# Mutating a nanobody against a BolA family transcriptional regulator

The target is a BolA family transcriptional regulator.

Target sequence: MSETRIAAIRQRLTDALEPSYLEVIDESHLHVGHPGAKDGKGHFRVVISSKQFKGLRPIAQHRLVYDAVADLLETDVHALSIEVR

Starting nanobody sequence: QVQLQESGGGLVQPGGSLRLSCAASGFISSFSILSWVRQAPGEGREWVSFIVVGIGKPYYADSVKGRFTIARDNVKNTLYLLMDSLKSDDTAVYYCAKSKRGPSYSSEYYWGQGTQVTVSS

Folding the sequences together gives this model.
């Protein structure tokens, strides 16, 4: 299930942002015992670069990432950590 | 359909505070992204802050970090922007925005009418 969630996140980000670099990491094991971990959703870290980030301030870059995966926030993703490179 | 109405703007001296409100009508899901965006005269729109409803983690532009706080009241279906330590550079029309459901790649949003914030001595 972790691999399926990773694949879904990668696909959304690829389709929306055409990244030049993309790494999606399941960090759910670092959050065991958190209230969010009990809902069956995961904690993910995204490391991403995209030409679409050019000229954008960090808040706008992060917004684009959240927009791309917005539907997954309902079912699969409890927390998303974003590192733009 | 979602409708957004901002209020709480006004004239304030540098160093003052304001609380902006955005009353939302219509359905707001747990995966909705709610934002404050501002536009100074003759300038482009600048993202100020956003929150993902179900996650609750706020995000802020560097220019407002430590001074502004975004908050949501689920019962009243209202988004707030608490603005402290206001500067003349904060003068703008402030808009509330909600992401549309649909292709994420379109960056389409519902927008409010805006509320004017003026910081002047």
């Amino acid at each position: 299930m972790s691999e399926t969630r990773i694949a879904a996140i990668r696909q959304r980000l690829t389709d929306a942002l055409e990244p030049s670099y993309l790494e999606v990491i399941d960090e759910s094991h670092l959050h065991v015992g958190h209230p969010g971990a009990k809902d069956g959703k995961g904690h993910f870290r995204v490391v991403i670069s995209s030409k679409q980030f050019k000229g954008l301030r960090p808040i706008a870059q992060h917004r684009l990432v959240y927009d791309a995966v917005a539907d997954l926030l309902e079912t699969d993703v409890h927390a998303l950590s974003i590192e733009v490179r | 359909q979602v409708q957004l109405q901002e209020s709480g703007g006004g004239l304030v001296q540098p160093g003052g505070s304001l609380r902006l409100s955005c009353a939302a009508s219509g359905f707001i899901s747990s995966f909705s992204i709610l934002s404050w965006v501002r536009q100074a005269p003759g300038e482009g729109r600048e993202w100020v802050s956003f929150i993902v409803v179900g996650i609750g983690k706020p995000y802020y532009a560097d220019s407002v970090k430590g001074r502004f706080t975004i908050a949501r009241d689920n019962v009243k279906n209202t988004l707030y922007l608490l603005m402290d330590s206001l500067k003349s550079d904060d003068t703008a029309v402030y808009y509330c925005a909600k992401s549309k459901r649909g292709p994420s790649y379109s960056s389409e949003y519902y927008w409010g009418q805006g509320t004017q914030v003026t910081v002047s001595s």

All structures and binding outcomes here are computational predictions, and none has been measured.

## F31H/S106L

What happens when the starting nanobody receives F31H in CDR1 and S106L in CDR3?

Result: Predicted affinity is lower. The mutations make one ring more polar and replace a small hydroxyl side chain with a hydrophobic one. Neither design is placed reliably on the target, so contacts cannot explain the drop. The starting sequence remains the reference, the design on which further mutations are made.

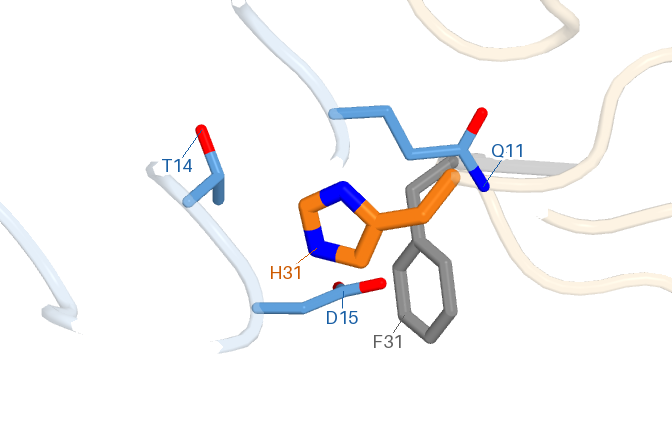
F31H near target Q11, T14 and D15, with the old binder overlaid on the new pose, the old side chain gray, the new one orange and target residues blue. In every panel, a dashed line is a polar contact in that particular model; the discussion ignores those that don't recur across predictions.

## S99E/Y105F

How does the binder fare with an added acid and one less aromatic hydroxyl in CDR3, through S99E/Y105F?

Result: Predicted affinity is essentially unchanged. The binding position stays uncertain, so neither mutation can be tied to a target residue, and neither is kept.

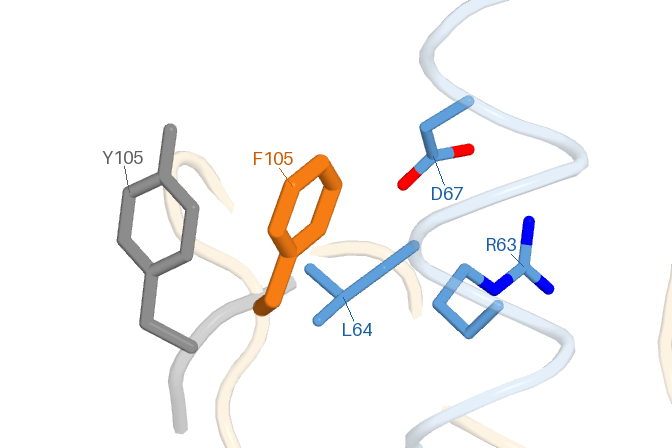
Y105F near target R63, L64 and D67, with the old binder overlaid on the new pose.

## F31W/F50R

What if F31W enlarges a ring in CDR1 while F50R replaces a ring in CDR2 with a positive charge?

Result: This design is predicted to bind more weakly. With no dependable model of either complex, the cause is unresolved. The reference stays as it is.

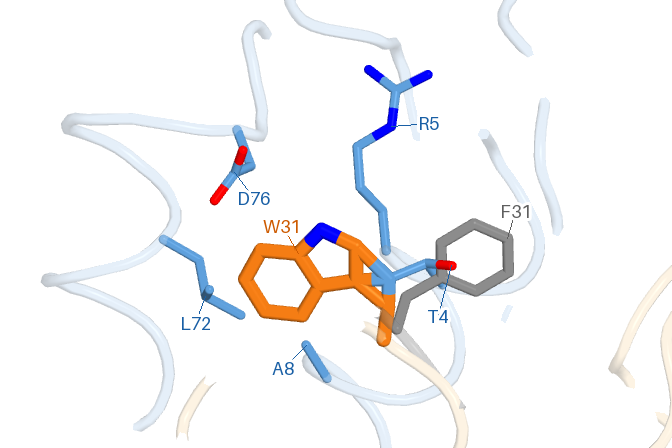
F31W near target T4, R5, A8, L72 and D76, with the old binder overlaid on the new pose.

## S35V/R101L

What comes of making two polar binder positions hydrophobic, with S35V in CDR1 and R101L in CDR3?

Result: The design is inferior by the score. It gives up a hydroxyl and a positive charge, but its placement is too uncertain to show whether either loss matters. Both mutations are dropped.

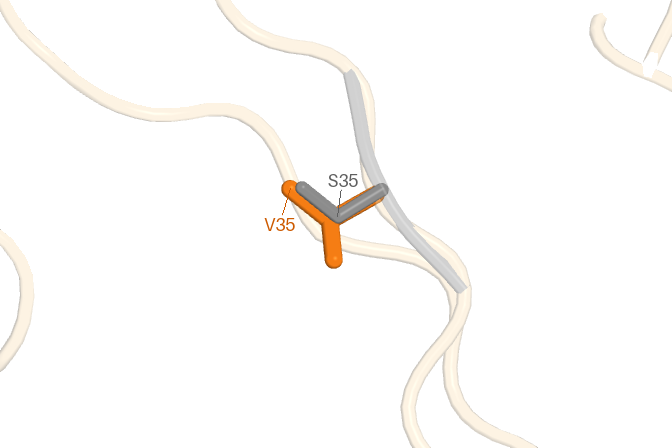
S35V, with the old binder overlaid on the new pose and no target residue close enough to draw.

## S35E/Y59L

How does glutamate at binder position 35 perform alongside leucine in place of the CDR2 tyrosine at 59?

Result: Predicted affinity is lower than for the starting sequence, which remains the reference. There are again no trustworthy contacts to separate the added charge from the lost ring.

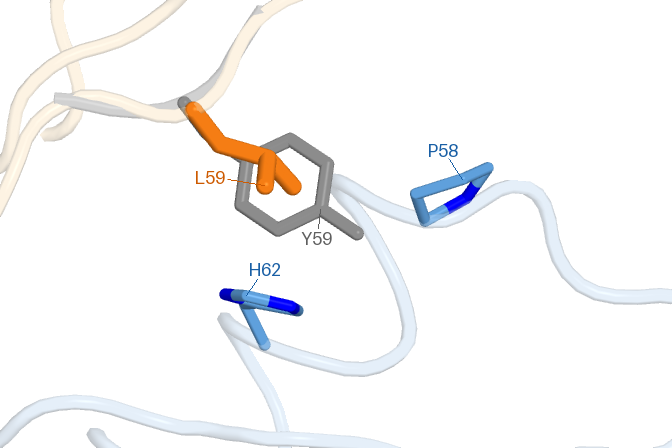
Y59L near target P58 and H62, with the old binder overlaid on the new pose.

## F31H/S106L/Y109D

What happens when F31H/S106L is joined by Y109D in CDR3?

Result: Predicted affinity is far higher, and the binder now takes a well-defined position. Its D109 forms a salt bridge with target R63, L106 rests against target R63 and L64, and H31 meets target A70 and D71.

F31H/S106L alone is inferior to the start, so Y109D makes the difference in this background, though it may depend on the other two. A likely reason is that target R63, on a helix, gains an acid for its charged tip and a leucine that suits its hydrocarbon stem. This design becomes the reference.

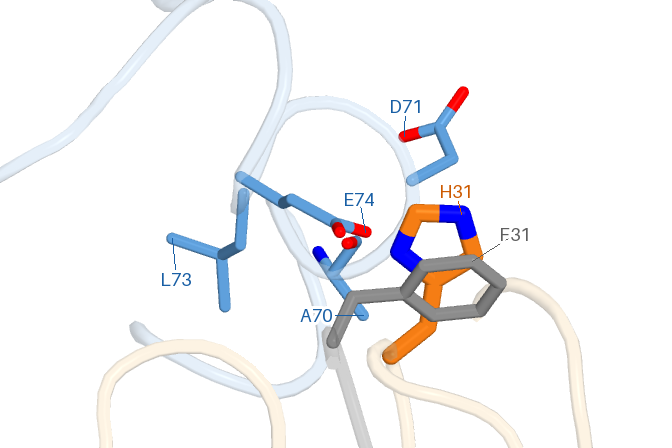
F31H with target A70, D71, L73 and E74.

## G54S/P103S

What is the effect of two new serines, G54S in CDR2 and P103S in CDR3?

Result: The modelled interface improves. Binder G54 has no consistent partner, whereas S54 lies against target E74. Binder position 103 only grazes target D67 with either residue, while binder L106 gains contact with target A60.

Serine may add useful surface at 54, and removing proline may let CDR3 settle differently, but their contributions cannot be separated. Both are carried forward.

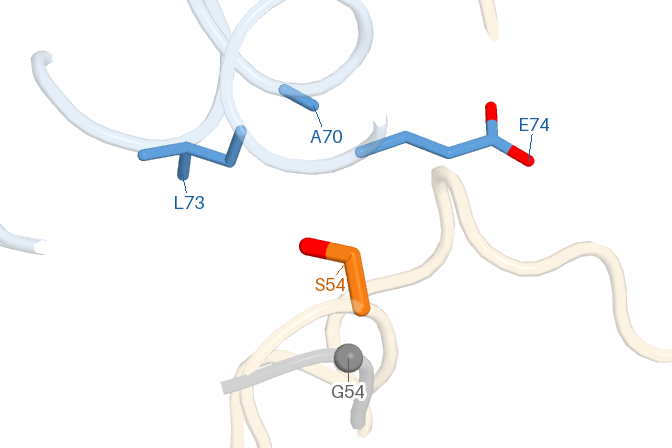
G54S with target A70, L73 and E74.

## I33S/S35E

How does the binder respond to a more polar CDR1, with I33S/S35E?

Result: It is predicted to bind far more weakly and loses its defined placement. In the reference, binder I33 sits against target R63, Y66 and D67, and binder S35 hydrogen-bonds to R63.

Serine probably covers too little of the surface that isoleucine fills. Glutamate could in principle pair with arginine, but may be too long for the space at 35. Neither mutation is kept.

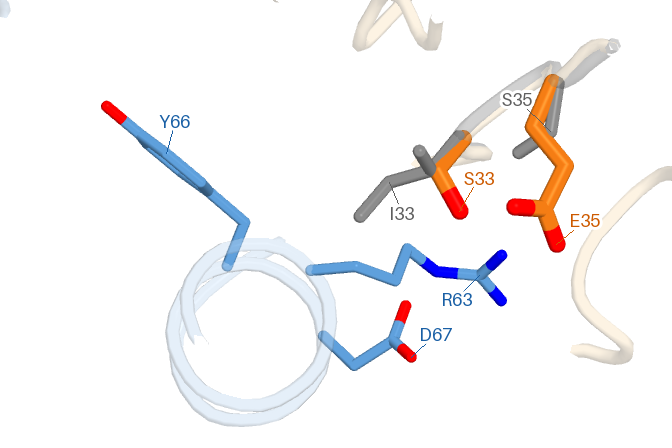
I33S/S35E near target R63, Y66 and D67, with the variant superimposed on the earlier design's pose.

## I33G/S54W

What if I33G removes a side chain from CDR1 while S54W adds a large one to CDR2?

Result: Predicted affinity is much lower, and no reliable complex emerges. Glycine cannot reproduce the packing of binder I33 on target R63, Y66 and D67, and tryptophan may crowd the spot where binder S54 meets target E74. Either could account for the loss. The reference is unchanged.

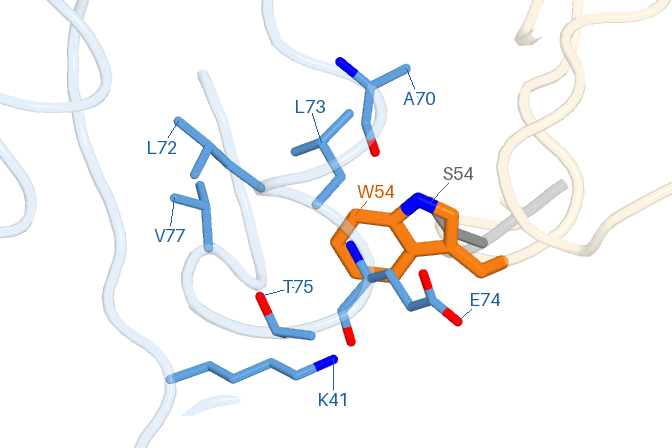
S54W near target K41, A70, L72, L73, E74, T75 and V77, with the variant superimposed on the earlier design's pose.

## F50I/L106Y

What follows when F50I takes an aromatic ring out of CDR2 and L106Y puts one into CDR3?

Result: The design is far inferior by the score, and its position becomes uncertain. In the reference, binder F50 spans target I59, H62, R63 and Y66, while binder L106 fits against target A60, R63 and L64.

Isoleucine may lack the reach of the flat ring, and tyrosine may be too bulky for the leucine site. Shape therefore seems to matter as well as hydrophobicity. Both mutations are discarded.

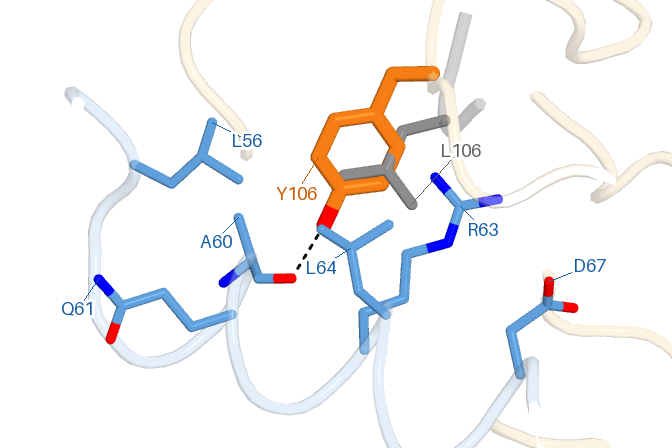
L106Y with target L56, A60, Q61, R63, L64 and D67.

## S30N/P58K

How does the design fare with S30N in CDR1 and P58K in CDR2?

Result: It is predicted to bind more tightly. Binder S30 hydrogen-bonds to target E74, whereas N30 packs against that residue. Neither proline nor lysine at binder position 58 keeps a contact with the target.

These contacts do not readily explain the gain, which might reflect a change in loop shape or overall charge. Both mutations enter the reference.

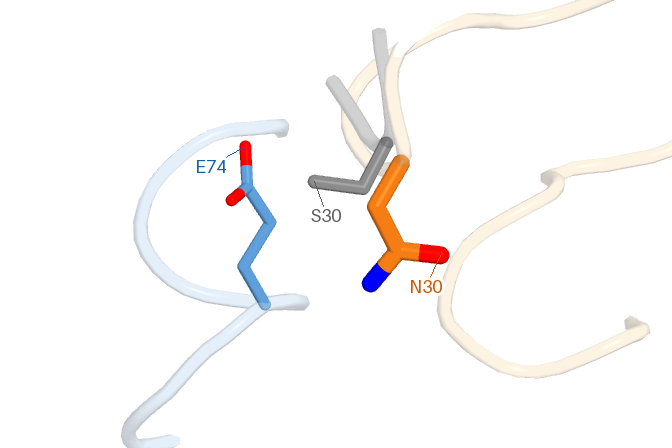
S30N with target E74.

## S35M/F50L/I55L

What do three hydrophobic replacements, S35M in CDR1 and F50L/I55L in CDR2, do together?

Result: The modelled interface deteriorates sharply, leaving no clear binding position. Methionine lacks the hydroxyl through which binder S35 bonds to target R63. Leucine at 50 removes the ring lying across target I59, H62, R63 and Y66, and I55L shifts the branch point of a side chain that touches target L73 and H78. Any of these could contribute, and none is retained.

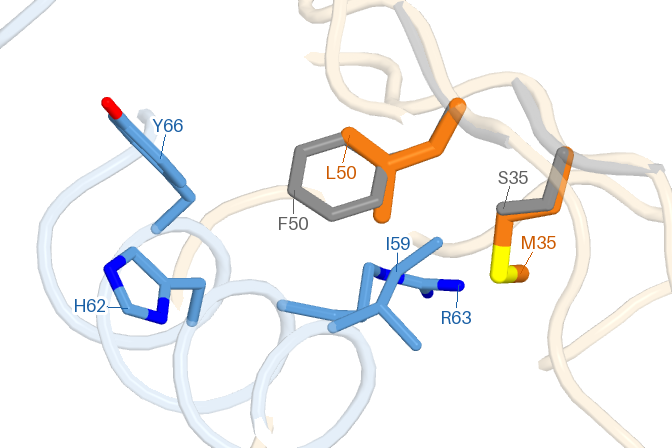
S35M/F50L near target I59, H62, R63 and Y66, with the variant superimposed on the earlier design's pose.

## H31K/S35V

What happens with lysine at 31 and valine at 35 in the binder's CDR1?

Result: Predicted affinity is far lower, and the binder can no longer be placed with confidence. In the current reference, its H31 contacts target A70 and E74 and hydrogen-bonds to E74, including through the backbone.

Lysine offers a complementary charge but may not reproduce the geometry of the histidine ring. Valine also cannot supply the hydroxyl of binder S35 for bonding to target R63, so the cause is ambiguous. The reference stands.

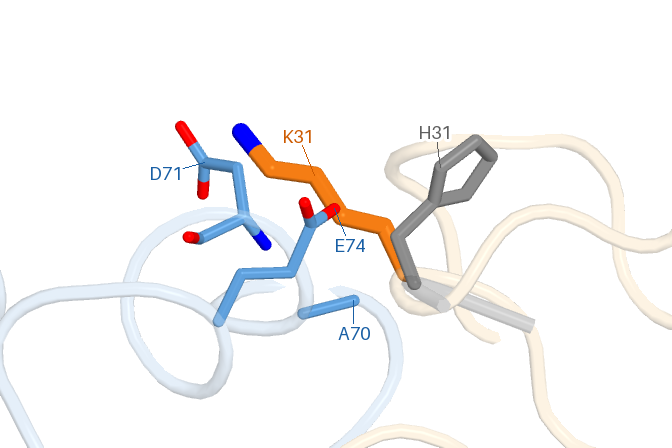
H31K near target A70, D71 and E74, with the variant superimposed on the earlier design's pose.

## N30K/S99Y

How do two larger side chains, N30K in CDR1 and S99Y in CDR3, affect the binder?

Result: It is predicted to bind much more weakly, with no settled orientation. In the reference, binder N30 leans on target E74, and binder S99 just brushes target R63 and D67.

A light contact need not mean spare room, and tyrosine may crowd the residues gathered around target R63. Lysine could also be responsible. Neither is carried forward.

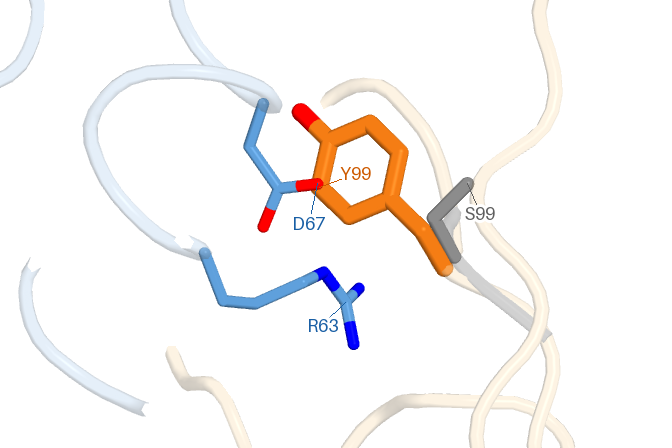
S99Y near target R63 and D67, with the variant superimposed on the earlier design's pose.

## L106N/D109Y

What if CDR3 takes a polar asparagine at 106 and returns to tyrosine at 109?

Result: The design is inferior by the score. Binder N106 keeps none of leucine's steady contacts with target A60, R63 and L64. Binder Y109 trades the salt bridge to target R63 for packing on that residue and a hydrogen bond to target D67.

The new contacts apparently fail to offset those lost, although a defined complex survives here without that salt bridge. The reference keeps L106 and D109.

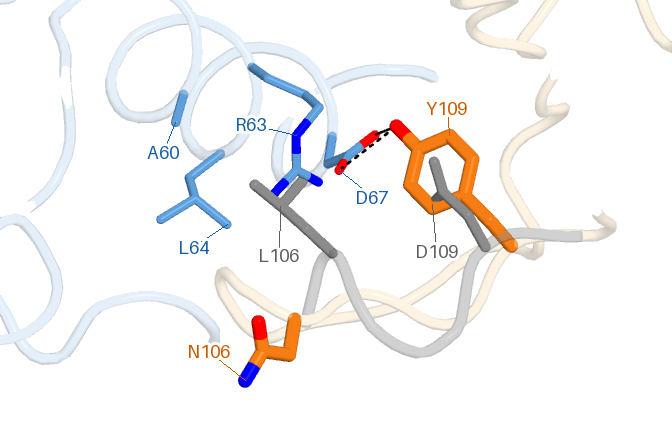
L106N/D109Y with target A60, R63, L64 and D67.

## H31F/S104T

What comes of restoring phenylalanine at binder position 31 together with S104T in CDR3?

Result: The modelled interface deteriorates greatly, and the binder shifts. Its F31 only skims target D71, without histidine's hydrogen bonds to E74. Binder T104 packs against target A16, where S104 lightly touches A16 and L64.

Elsewhere, binder E46 loses its salt bridge to target R57, and binder W47 and S54 lose contact with target R63 and E74, respectively. Histidine may help hold the overall orientation, though threonine could also drive the shift. Both mutations are rejected.

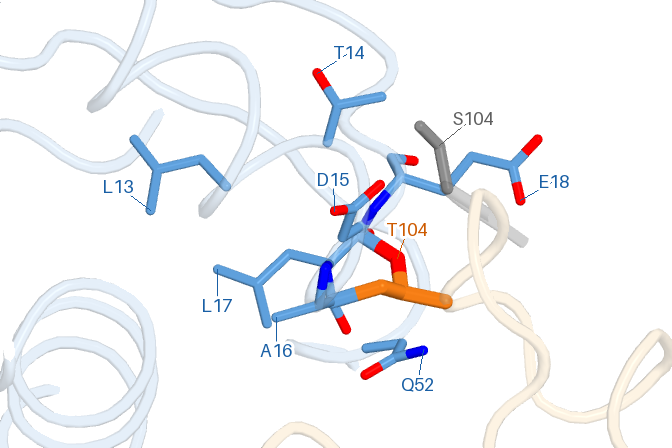
S104T near target L13, T14, D15, A16, L17, E18 and Q52, with the old binder overlaid on the new pose.

## I33V/S99G

What is the effect of trimming two binder side chains, with I33V in CDR1 and S99G in CDR3?

Result: Predicted affinity is much lower. Binder V33 still meets target R63 but no longer reaches Y66 or D67, and G99 keeps only a faint contact with R63. Binder S35 loses its hydrogen bond to target R63, while S54 and L106 part from target E74 and A60, respectively.

Binder Y105 gains packing on target L56 and A60, and binder E108 gains a salt bridge to target R63, but these evidently do not compensate. The shorter side chain or a more flexible CDR3 may rearrange the fit. Neither mutation is kept.

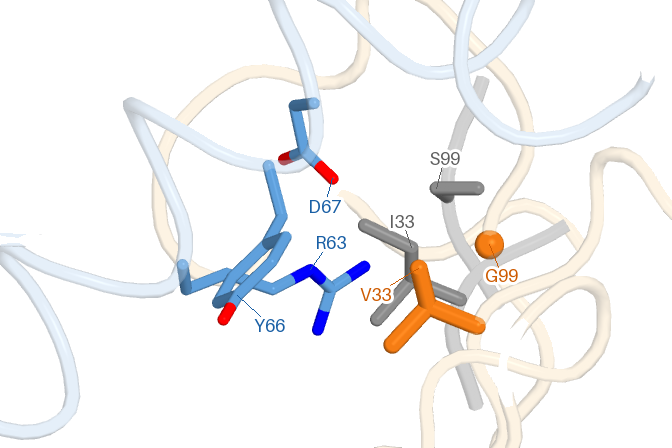
I33V/S99G with target R63, Y66 and D67.

## S30N/F31H/G54S/P58K/P103S/S106L/Y109D

The best design overall carries these mutations and is predicted to bind far more tightly than the starting nanobody, with a confidently modelled interface.

Final sequence: QVQLQESGGGLVQPGGSLRLSCAASGFISNHSILSWVRQAPGEGREWVSFIVVSIGKKYYADSVKGRFTIARDNVKNTLYLLMDSLKSDDTAVYYCAKSKRGSSYLSEDYWGQGTQVTVSS

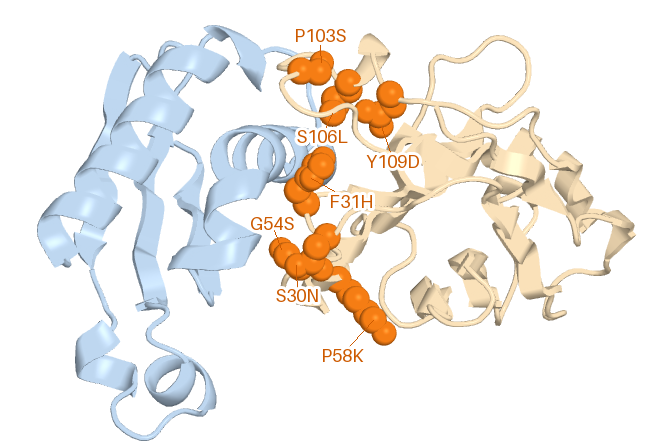
The whole final complex, with the target pale blue, the binder pale orange and side chains that differ from the start as orange spheres.

What does this target want from a binder?

The predictions favor surrounding target R63 with complementary chemistry: an acid at binder position 109, a small hydroxyl at 35 and leucine at 106. Along the same helix, they favor isoleucine at binder position 33 and phenylalanine at 50, both reaching target R63 and Y66. Binder W47, V52, Y59 and A61 extend this packing, and binder E46 pairs with target R57.

Around target E74, the favored arrangement has a hydrogen-bonding histidine at binder position 31, compact polar residues at 30 and 54, and a salt bridge from R101. Nearby, hydrophobic binder I55 covers target L73 and H78.

The predictions disfavor designs that shrink binder I33, replace S35 or L106, remove the F50 ring, exchange H31 once the interface has formed, or put large aromatics at 54 or 99. Because these mutations all come in combinations, the warnings are firmer for those combinations than for any single position.